Antibody variants against a loop and its flanking strands on single-stranded DNA-binding protein

An aspartate in a short loop between two strands was the most distinctive residue of this site on single-stranded DNA-binding protein. The binder was an antibody Fv, and both of its chains reached that loop. Every structure described here, and every gain, loss or lack of change, was computed rather than measured.

Target sequence: MNALKNKVQLIGNLGQDPEIVNMDNGNKLAKFSIATTETYKNAQGERVDDTQWHNVVAWGKTAEIVENYLTKGKQVAVEGKLTHRSYETKEGEKRYITEVRCNELLMLGK

Starting design: VH: EVQLVQSGAEVKKPGSSVKVSCKASGGSSNLGYVSWVRQAPGQGLEWMGGIIAILEAANYAQKFQGRVTITADESTSTAYMELSSLRSEDTAVYYCARLGQTPPPKRIWGQGTLVTVSS VL: NFMLTQPHSVSESPGKTVTISCTRSSGSIGDYYVYWYQQRPGSAPTTVIYRYNERPSGVPDRFSGSIDSSSNSASLTISGLKTEDEADYYCQSGDIKTNLTVFGGGTKLTVL

This is the structural model for those sequences.
Amino acid sequence: MNALKNKVQLIGNLGQDPEIVNMDNGNKLAKFSIATTETYKNAQGERVDDTQWHNVVAWGKTAEIVENYLTKGKQVAVEGKLTHRSYETKEGEKRYITEVRCNELLMLGK
Amino acid sequence: EVQLVQSGAEVKKPGSSVKVSCKASGGSSNLGYVSWVRQAPGQGLEWMGGIIAILEAANYAQKFQGRVTITADESTSTAYMELSSLRSEDTAVYYCARLGQTPPPKRIWGQGTLVTVSS
Amino acid sequence: NFMLTQPHSVSESPGKTVTISCTRSSGSIGDYYVYWYQQRPGSAPTTVIYRYNERPSGVPDRFSGSIDSSSNSASLTISGLKTEDEADYYCQSGDIKTNLTVFGGGTKLTVL
């Protein structure tokens, strides 16, 4: 399975409603973030939540599913790959971002 | 209703740069995907590039790669196109255009910005 | 890379029907939406067809769009031609793999 070179699986909850963009070429993009939370005990025995935020981008048919079914708070399982890119702000600053390119998603309860 | 309002006409010398603005008003605050299209006198429409504003991810036609920079500022609902190393053949009307976000998407064009490059 | 090829000009009499073709050089026409724009001299383009065959509000239903997989082309059809239809018409499509956008070369419609 060639997918093992770059495979991400996440289960978490949307932080906001997805943002949808219709492209000039007829393609569709959906952007959302999901929170993954793990609870552990620190060295002092205290319960600590570790919440990580993940940027997820979906294209095409997957973006249509996101547009139609995902809203803030919804729990989802995402399978895809990790991507890294840079962009330039209007001030000329170079910034770097990590995104999950969503391949498949599954809506979980609630 | 959404409108795209572009900055005014400019006269430039060869070798200089121009930056054209495109402000969205009267509708949704997000820019979506903004594309830039130019038209030289008597010629057809030529796509230069575009930007996915929420990702700040720009893409460019190969002809303009290295000379054009497209940016967006969602806080002001404004996209920008900067073209450097201007030549006389860059004299054209420069348009921005936006495709709407809700079905059915509607394409809105800016009024155009004439850039004249002359010595 | 792909090209969209349109006839340079077409002409027809008022009241008649004209069809303007837009042929895609590579990739299937049915995989990428086609848009049609009308441009009168001195004006910005306006959309007359989006997503192959959909009309924006305010565009008369005598404007229609279609595609033909066998010729790998899209068509803009204007029935009941009126003198105000005289304009340049451009098709536009893209390529999902490269996120490119391409315009056809444009067609000058003359109504005589």
């Amino acid at each position: 399975m060639n997918a093992l070179k770059n495979k991400v699986q996440l289960i978490g909850n949307l932080g906001q409603d997805p943002e949808i963009v219709n492209m000039d070429n007829g393609n569709k993009l959906a952007k959302f973030s999901i929170a993954t939370t793990e609870t552990y005990k620190n060295a002092q025995g205290e319960r600590v939540d570790d919440t990580q935020w993940h940027n997820v981008v979906a294209w095409g048919k997957t973006a249509e599913i996101v547009e139609n079914y995902l809203t803030k708070g919804k729990q989802v399982a995402v399978e895809g790959k990790l991507t890294h890119r840079s962009y330039e702000t209007k001030e000329g600053e170079k910034r770097y971002i990590t995104e999950v390119r969503c391949n498949e998603l599954l809506m979980l309860g609630k | 209703e959404v409108q795209l309002v572009q900055s005014g006409a400019e006269v430039k010398k060869p070798g200089s740069s121009v930056k054209v603005s495109c402000k969205a008003s009267g509708g949704s605050s997000n820019l979506g995907y903004v594309s830039w299209v130019r038209q030289a006198p008597g010629q057809g429409l030529e796509w230069m590039g575009g930007i996915i504003a929420i990702l700040e991810a720009a893409n460019y036609a190969q002809k303009f790669q290295g000379r054009v920079t497209i940016t967006a500022d969602e806080s002001t609902s404004t996209a920008y196109m900067e073209l450097s190393s201007l030549r006389s053949e860059d004299t054209a009307v420069y348009y921005c255009a936006r495709l709407g976000q809700t079905p059915p998407p509607k394409r809105i064009w800016g009024q155009g910005t004439l850039v004249t490059v002359s010595s | 890379n792909f090209m969209l090829t349109q006839p340079h000009s077409v002409s027809e009499s008022p009241g008649k029907t004209v069809t303007i073709s837009c042929t895609r050089s590579s990739g299937s026409i049915g995989d990428y939406y086609v848009y049609w724009y009308q441009q009168r001299p001195g004006s910005a383009p306006t959309t007359v067809i989006y997503r192959y065959n959909e009309r924006p509000s305010g565009v008369p239903d005598r404007f229609s769009g279609s595609i033909d997989s066998s010729s790998n082309s899209a068509s803009l059809t204007i029935s009941g031609l009126k003198t105000e239809d005289e304009a340049d018409y451009y098709c536009q499509s893209g390529d999902i793999k490269t996120n490119l956008t391409v315009f056809g070369g444009g067609t000058k419609l003359t109504v005589l």

Numbering is sequential along each chain. Antibody residues are marked heavy or light, and all others belong to the target.

Round 1 combined heavy S35Y in CDR-H1 with heavy R107N in CDR-H3. The serine had hydrogen-bonded to the loop aspartate, D24, and the arginine had formed a salt bridge with it. Computed binding went down sharply, so the start was retained. The tyrosine rested against D24, while the asparagine found no lasting contact. Depriving a carboxylate of two polar partners was probably costly.

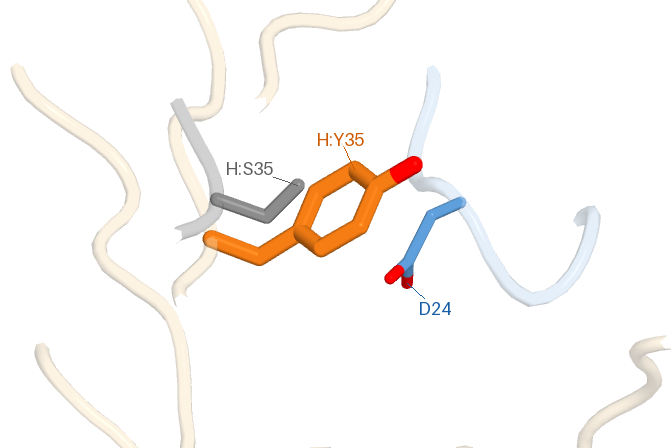
Heavy S35Y beside target D24, with the old side chain in gray, the new one in orange and the target in blue. Only one of the repeated predictions is pictured each time, with dashes for its possible hydrogen bonds; a bond that most other predictions lack is treated as absent in the text.

Round 2 made heavy I54V and heavy E56R in CDR-H2. The isoleucine had touched E19, V21 and K31, and the glutamate had lain against Y87. The modelled interface improved, making this the best design so far. Valine lost V21 and a backbone hydrogen bond to K31, while arginine kept Y87. Arginine may suit an aromatic ring near acidic E88 better than glutamate does, although neither mutation was tested alone.

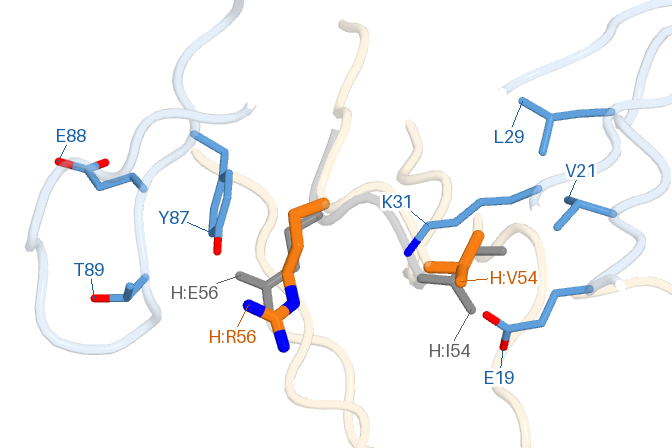
Heavy I54V and heavy E56R among target E19, V21, K31, Y87 and E88.

Round 3 paired heavy S35Y with light Y35N in CDR-L1. Both old residues had hydrogen-bonded to D24, the light tyrosine to its backbone. The pair was predicted to be tolerated, with no gain, and was not kept. The new heavy tyrosine hydrogen-bonded to D24, perhaps offsetting an asparagine that hardly reached it.

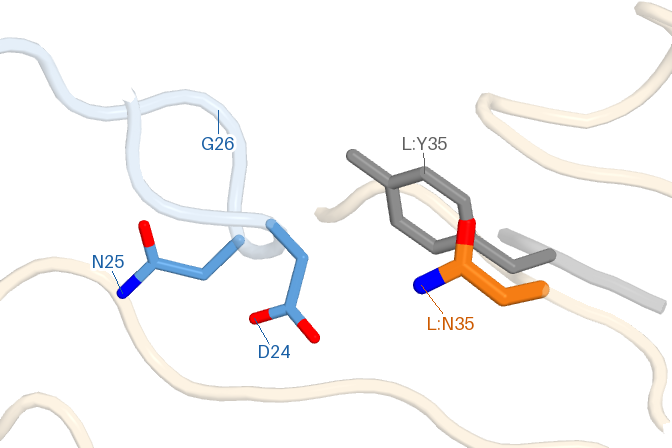
Light Y35N near target D24, N25 and G26.

Round 4 tried heavy Y33L in CDR-H1 with heavy R107D. The tyrosine had covered M23 and D24, and the arginine had paired with D24. This was predicted to be very damaging. Leucine preserved both contacts, but aspartate made no stable one. The likelier cause was replacing a salt bridge with a charge that D24 would repel.

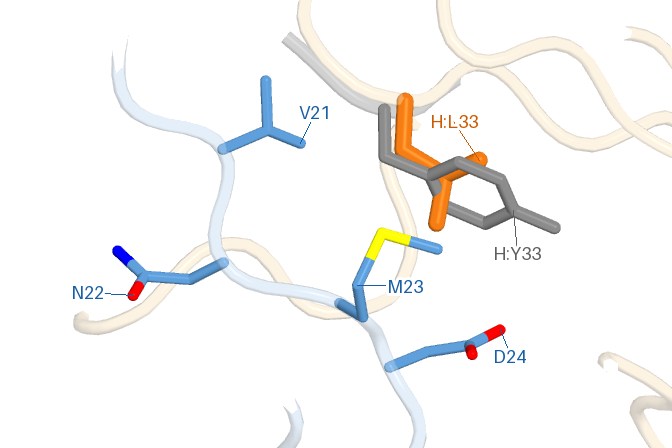
Heavy Y33L with target V21, N22, M23 and D24.

Round 5 introduced heavy I52W in CDR-H2 and light G94N in CDR-L3. The isoleucine had sat on a hydrophobic patch of V21, M23, L29 and W59, and the glycine had grazed N25. The variant was expected to be a much weaker binder. It could not be placed reliably on the target, so crowding by either larger side chain is only a guess.

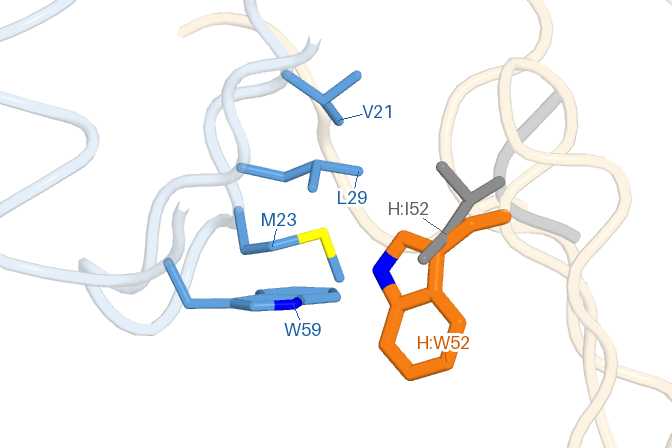
Heavy I52W at target V21, M23, L29 and W59.

Round 6 tested light Y35R with light T101R in CDR-L3. The tyrosine had bonded to the backbone of D24, a residue the threonine only brushed. Computed binding stayed level, and neither mutation was adopted. Light R35 kept the backbone bond and light R101 added a salt bridge to D24, but heavy Y33 and heavy S35 lost their contacts with it. The aspartate seemed to have traded partners.

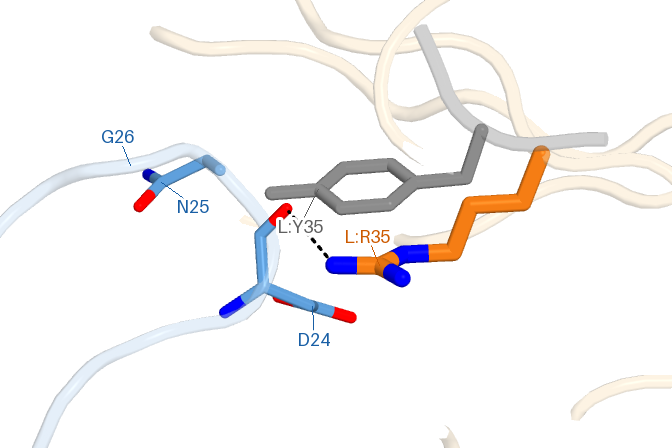
Light Y35R alongside target D24, N25 and G26.

Round 7 brought together heavy R107K and light Y32N in CDR-L1. The arginine had bridged to D24, whereas the tyrosine had no persistent contact. The combination was predicted to be advantageous and became the best design so far. Lysine kept the salt bridge, and asparagine stayed off the target. Light I96 gained a backbone hydrogen bond to N27 and light N99 reached W59, so the benefit may have come from a better-seated CDR-L3.

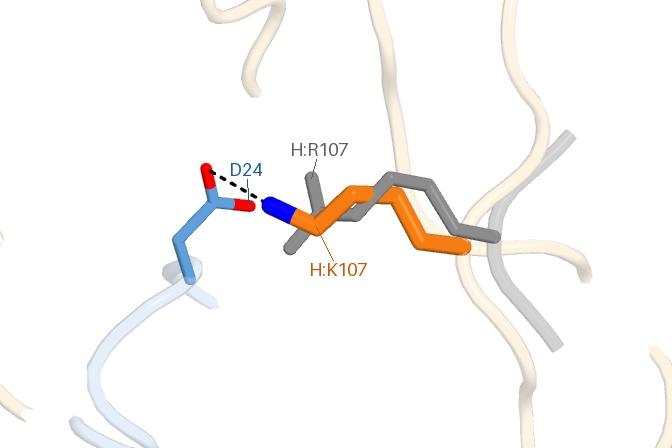
Heavy R107K next to target D24.

Round 8 applied heavy V54I and heavy K107L. The valine had contacted E19 and K31, and the lysine had paired with D24. Together they were predicted to be harmless, but were not carried forward. Isoleucine added V21, and leucine lay against D24 without balancing its charge. Extra packing may have compensated for the missing salt bridge.

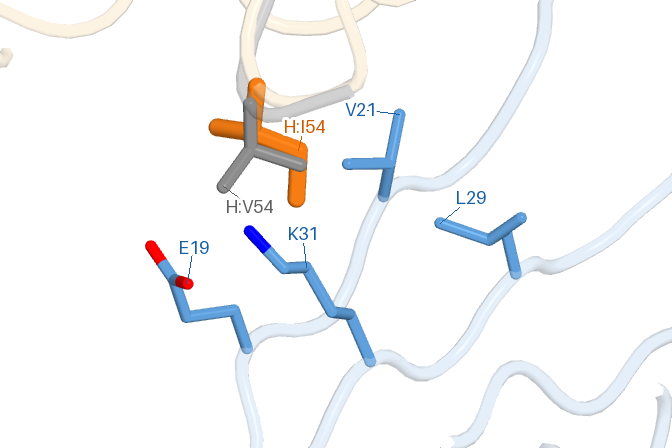
Heavy V54I with target E19, V21, L29 and K31.

Round 9 made heavy L55W in CDR-H2 and light R51K in CDR-L2. The leucine had nestled against L29, K31 and V57, and the arginine had been near the similarly charged K28. The modelled interface deteriorated. Tryptophan added packing on W59, R85 and E99 and a hydrogen bond to E99, but heavy V54 lost K31 and light D95 lost its bond to N25. The bulky ring may have gained its contacts at the expense of the overall fit.

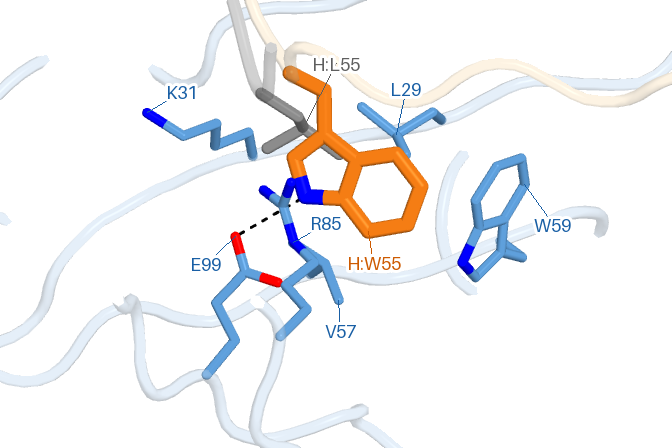
Heavy L55W among target L29, K31, V57, W59, R85 and E99.

Round 10 combined heavy V54D with light D95S in CDR-L3. The valine had touched E19 and K31, and the light aspartate had made a backbone hydrogen bond to N25. Computed binding went down. Heavy D54 formed a salt bridge with K31 but sat close to acidic E19, and the serine scarcely met N25. Repulsion, the lost bond or both probably outweighed the new ion pair.

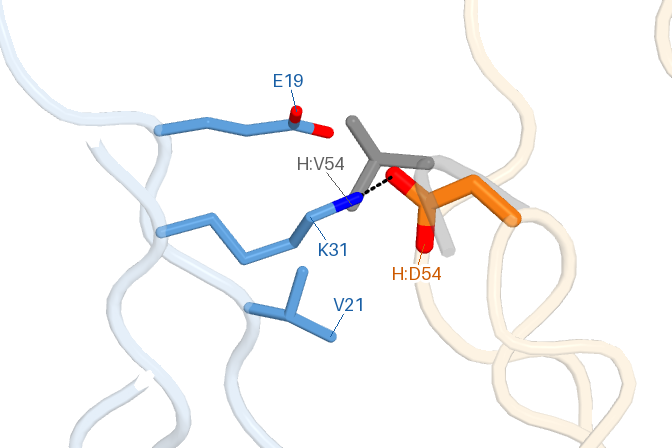
Heavy V54D near target E19, V21 and K31.

Round 11 tried heavy A57T in CDR-H2 with heavy K107Q. The alanine had just reached R85, and the lysine had bridged to D24. The mutations were predicted to be harmful. Threonine remained marginal and glutamine only skimmed D24, suggesting that the salt bridge was lost with little to replace it.

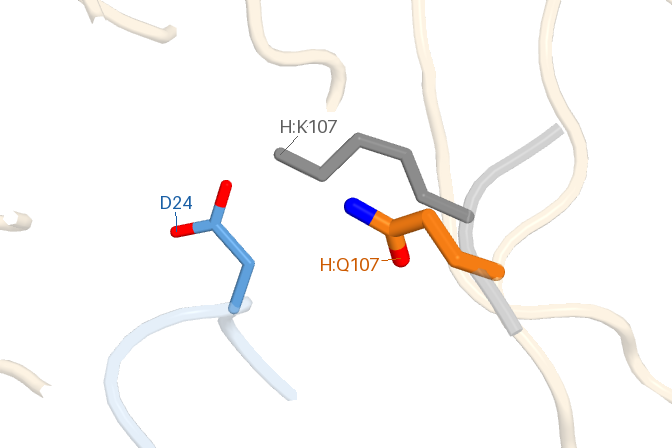
Heavy K107Q beside target D24.

Round 12 paired heavy R56G with heavy K107M, replacing the partners of Y87 and D24 respectively. The modelled interface deteriorated severely. Glycine made almost no contact with Y87, and methionine offered D24 only packing. Since a nonpolar residue at heavy 107 had been tolerated in round 8, albeit with a different partner, losing the arginine probably contributed.

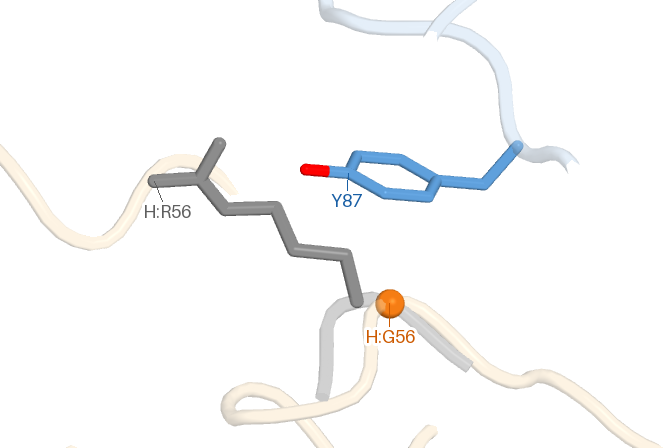
Heavy R56G next to target Y87.

Round 13 introduced heavy L55V and light N99Q in CDR-L3. The leucine had touched L29, K31 and V57, while the asparagine had contacted M23 and W59 and hydrogen-bonded to N25. The result was expected to be a weaker binder. Valine fell short of V57, and glutamine kept only W59. Both swaps preserved the chemistry, so side-chain length probably mattered at one or both positions.

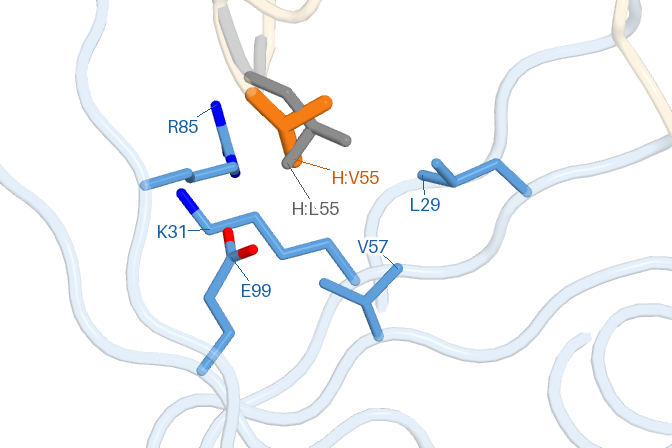
Heavy L55V with target L29, K31, V57, R85 and E99.

Round 14 tested light R51Q and light N99W, replacing the arginine near K28 and the asparagine bonded to N25. Computed binding fell. Glutamine removed the like-charge pairing without making a lasting contact, and tryptophan touched only M23. As in round 13, the hydrogen bond to N25 disappeared, making it a plausible shared cause.

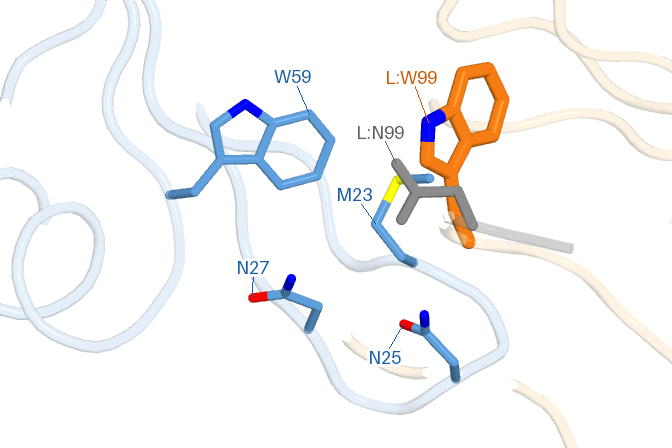
Light N99W among target M23, N25, N27 and W59.

Round 15 combined heavy V54I with light T101R. The valine had contacted E19 and K31, and the threonine had been at the edge of D24. The pair was predicted to be helpful and gave the best design so far. Isoleucine added V21, L29 and a backbone hydrogen bond to K31. Arginine joined heavy K107 in bridging to D24, though heavy Y33 and heavy S35 again let go of it. Each mutation had earlier appeared in a neutral pair, so the gain may have needed both, or been masked before by their partners.

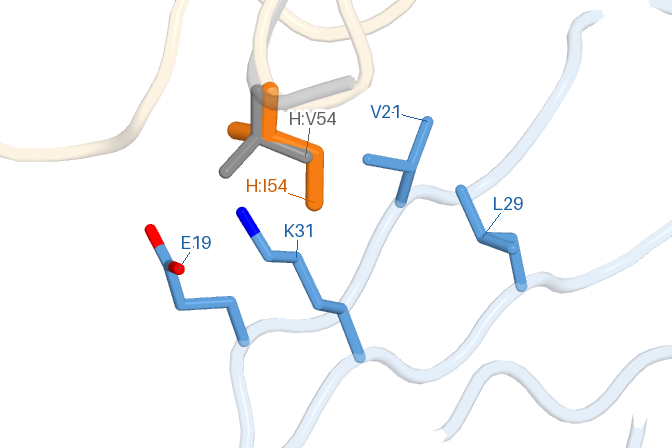
Heavy V54I at target E19, V21, L29 and K31.

Round 16 made heavy G32I in CDR-H1 and heavy R56G. The old glycine had lightly touched V21, and the arginine had rested on Y87. Computed binding dropped steeply. The antibody shifted on the target, isoleucine still hardly met V21, and the new glycine only grazed R85 and Y87. Both variants carrying heavy R56G had fared very poorly, possibly through lost packing and a more flexible CDR-H2.

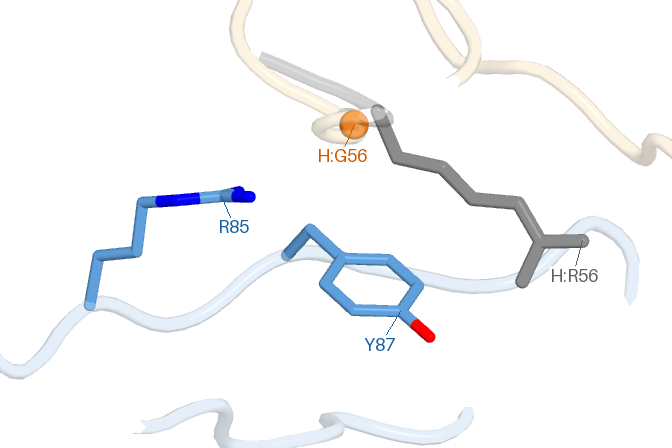
Heavy R56G near target R85 and Y87.

The best design overall came from round 15 and was expected to be a much stronger binder than the start. It carried heavy E56R, heavy R107K, light Y32N and light T101R, with heavy 54 back at its starting isoleucine.

Final design: VH: EVQLVQSGAEVKKPGSSVKVSCKASGGSSNLGYVSWVRQAPGQGLEWMGGIIAILRAANYAQKFQGRVTITADESTSTAYMELSSLRSEDTAVYYCARLGQTPPPKKIWGQGTLVTVSS VL: NFMLTQPHSVSESPGKTVTISCTRSSGSIGDNYVYWYQQRPGSAPTTVIYRYNERPSGVPDRFSGSIDSSSNSASLTISGLKTEDEADYYCQSGDIKTNLRVFGGGTKLTVL

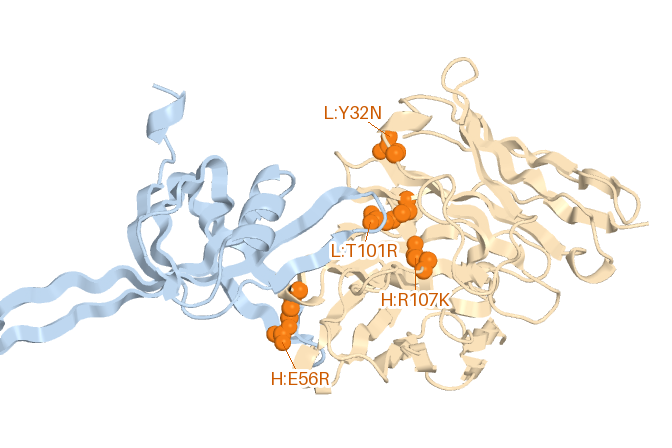
The whole final complex, with the target in pale blue, the binder in pale orange and the side chains that differ from the start as orange spheres.

For this target, the predictions favored positive partners for D24, supplied by heavy K107 and light R101, with light Y35 bonding to its backbone. On the strands they favored aliphatic side chains of moderate size: heavy I52 on M23 and W59, heavy I54 across E19, V21, L29 and K31, and heavy L55 reaching V57. They also favored arginine at heavy 56 against Y87, and asparagine at light 99 to hydrogen-bond with N25.

Because mutations came in pairs, these individual preferences remain inferences. With that caution, the predictions argued against acidic residues facing D24 or E19, glycine at heavy 56, tryptophan at heavy 52, heavy 55 or light 99, and giving up the salt bridge at heavy 107 without compensation elsewhere.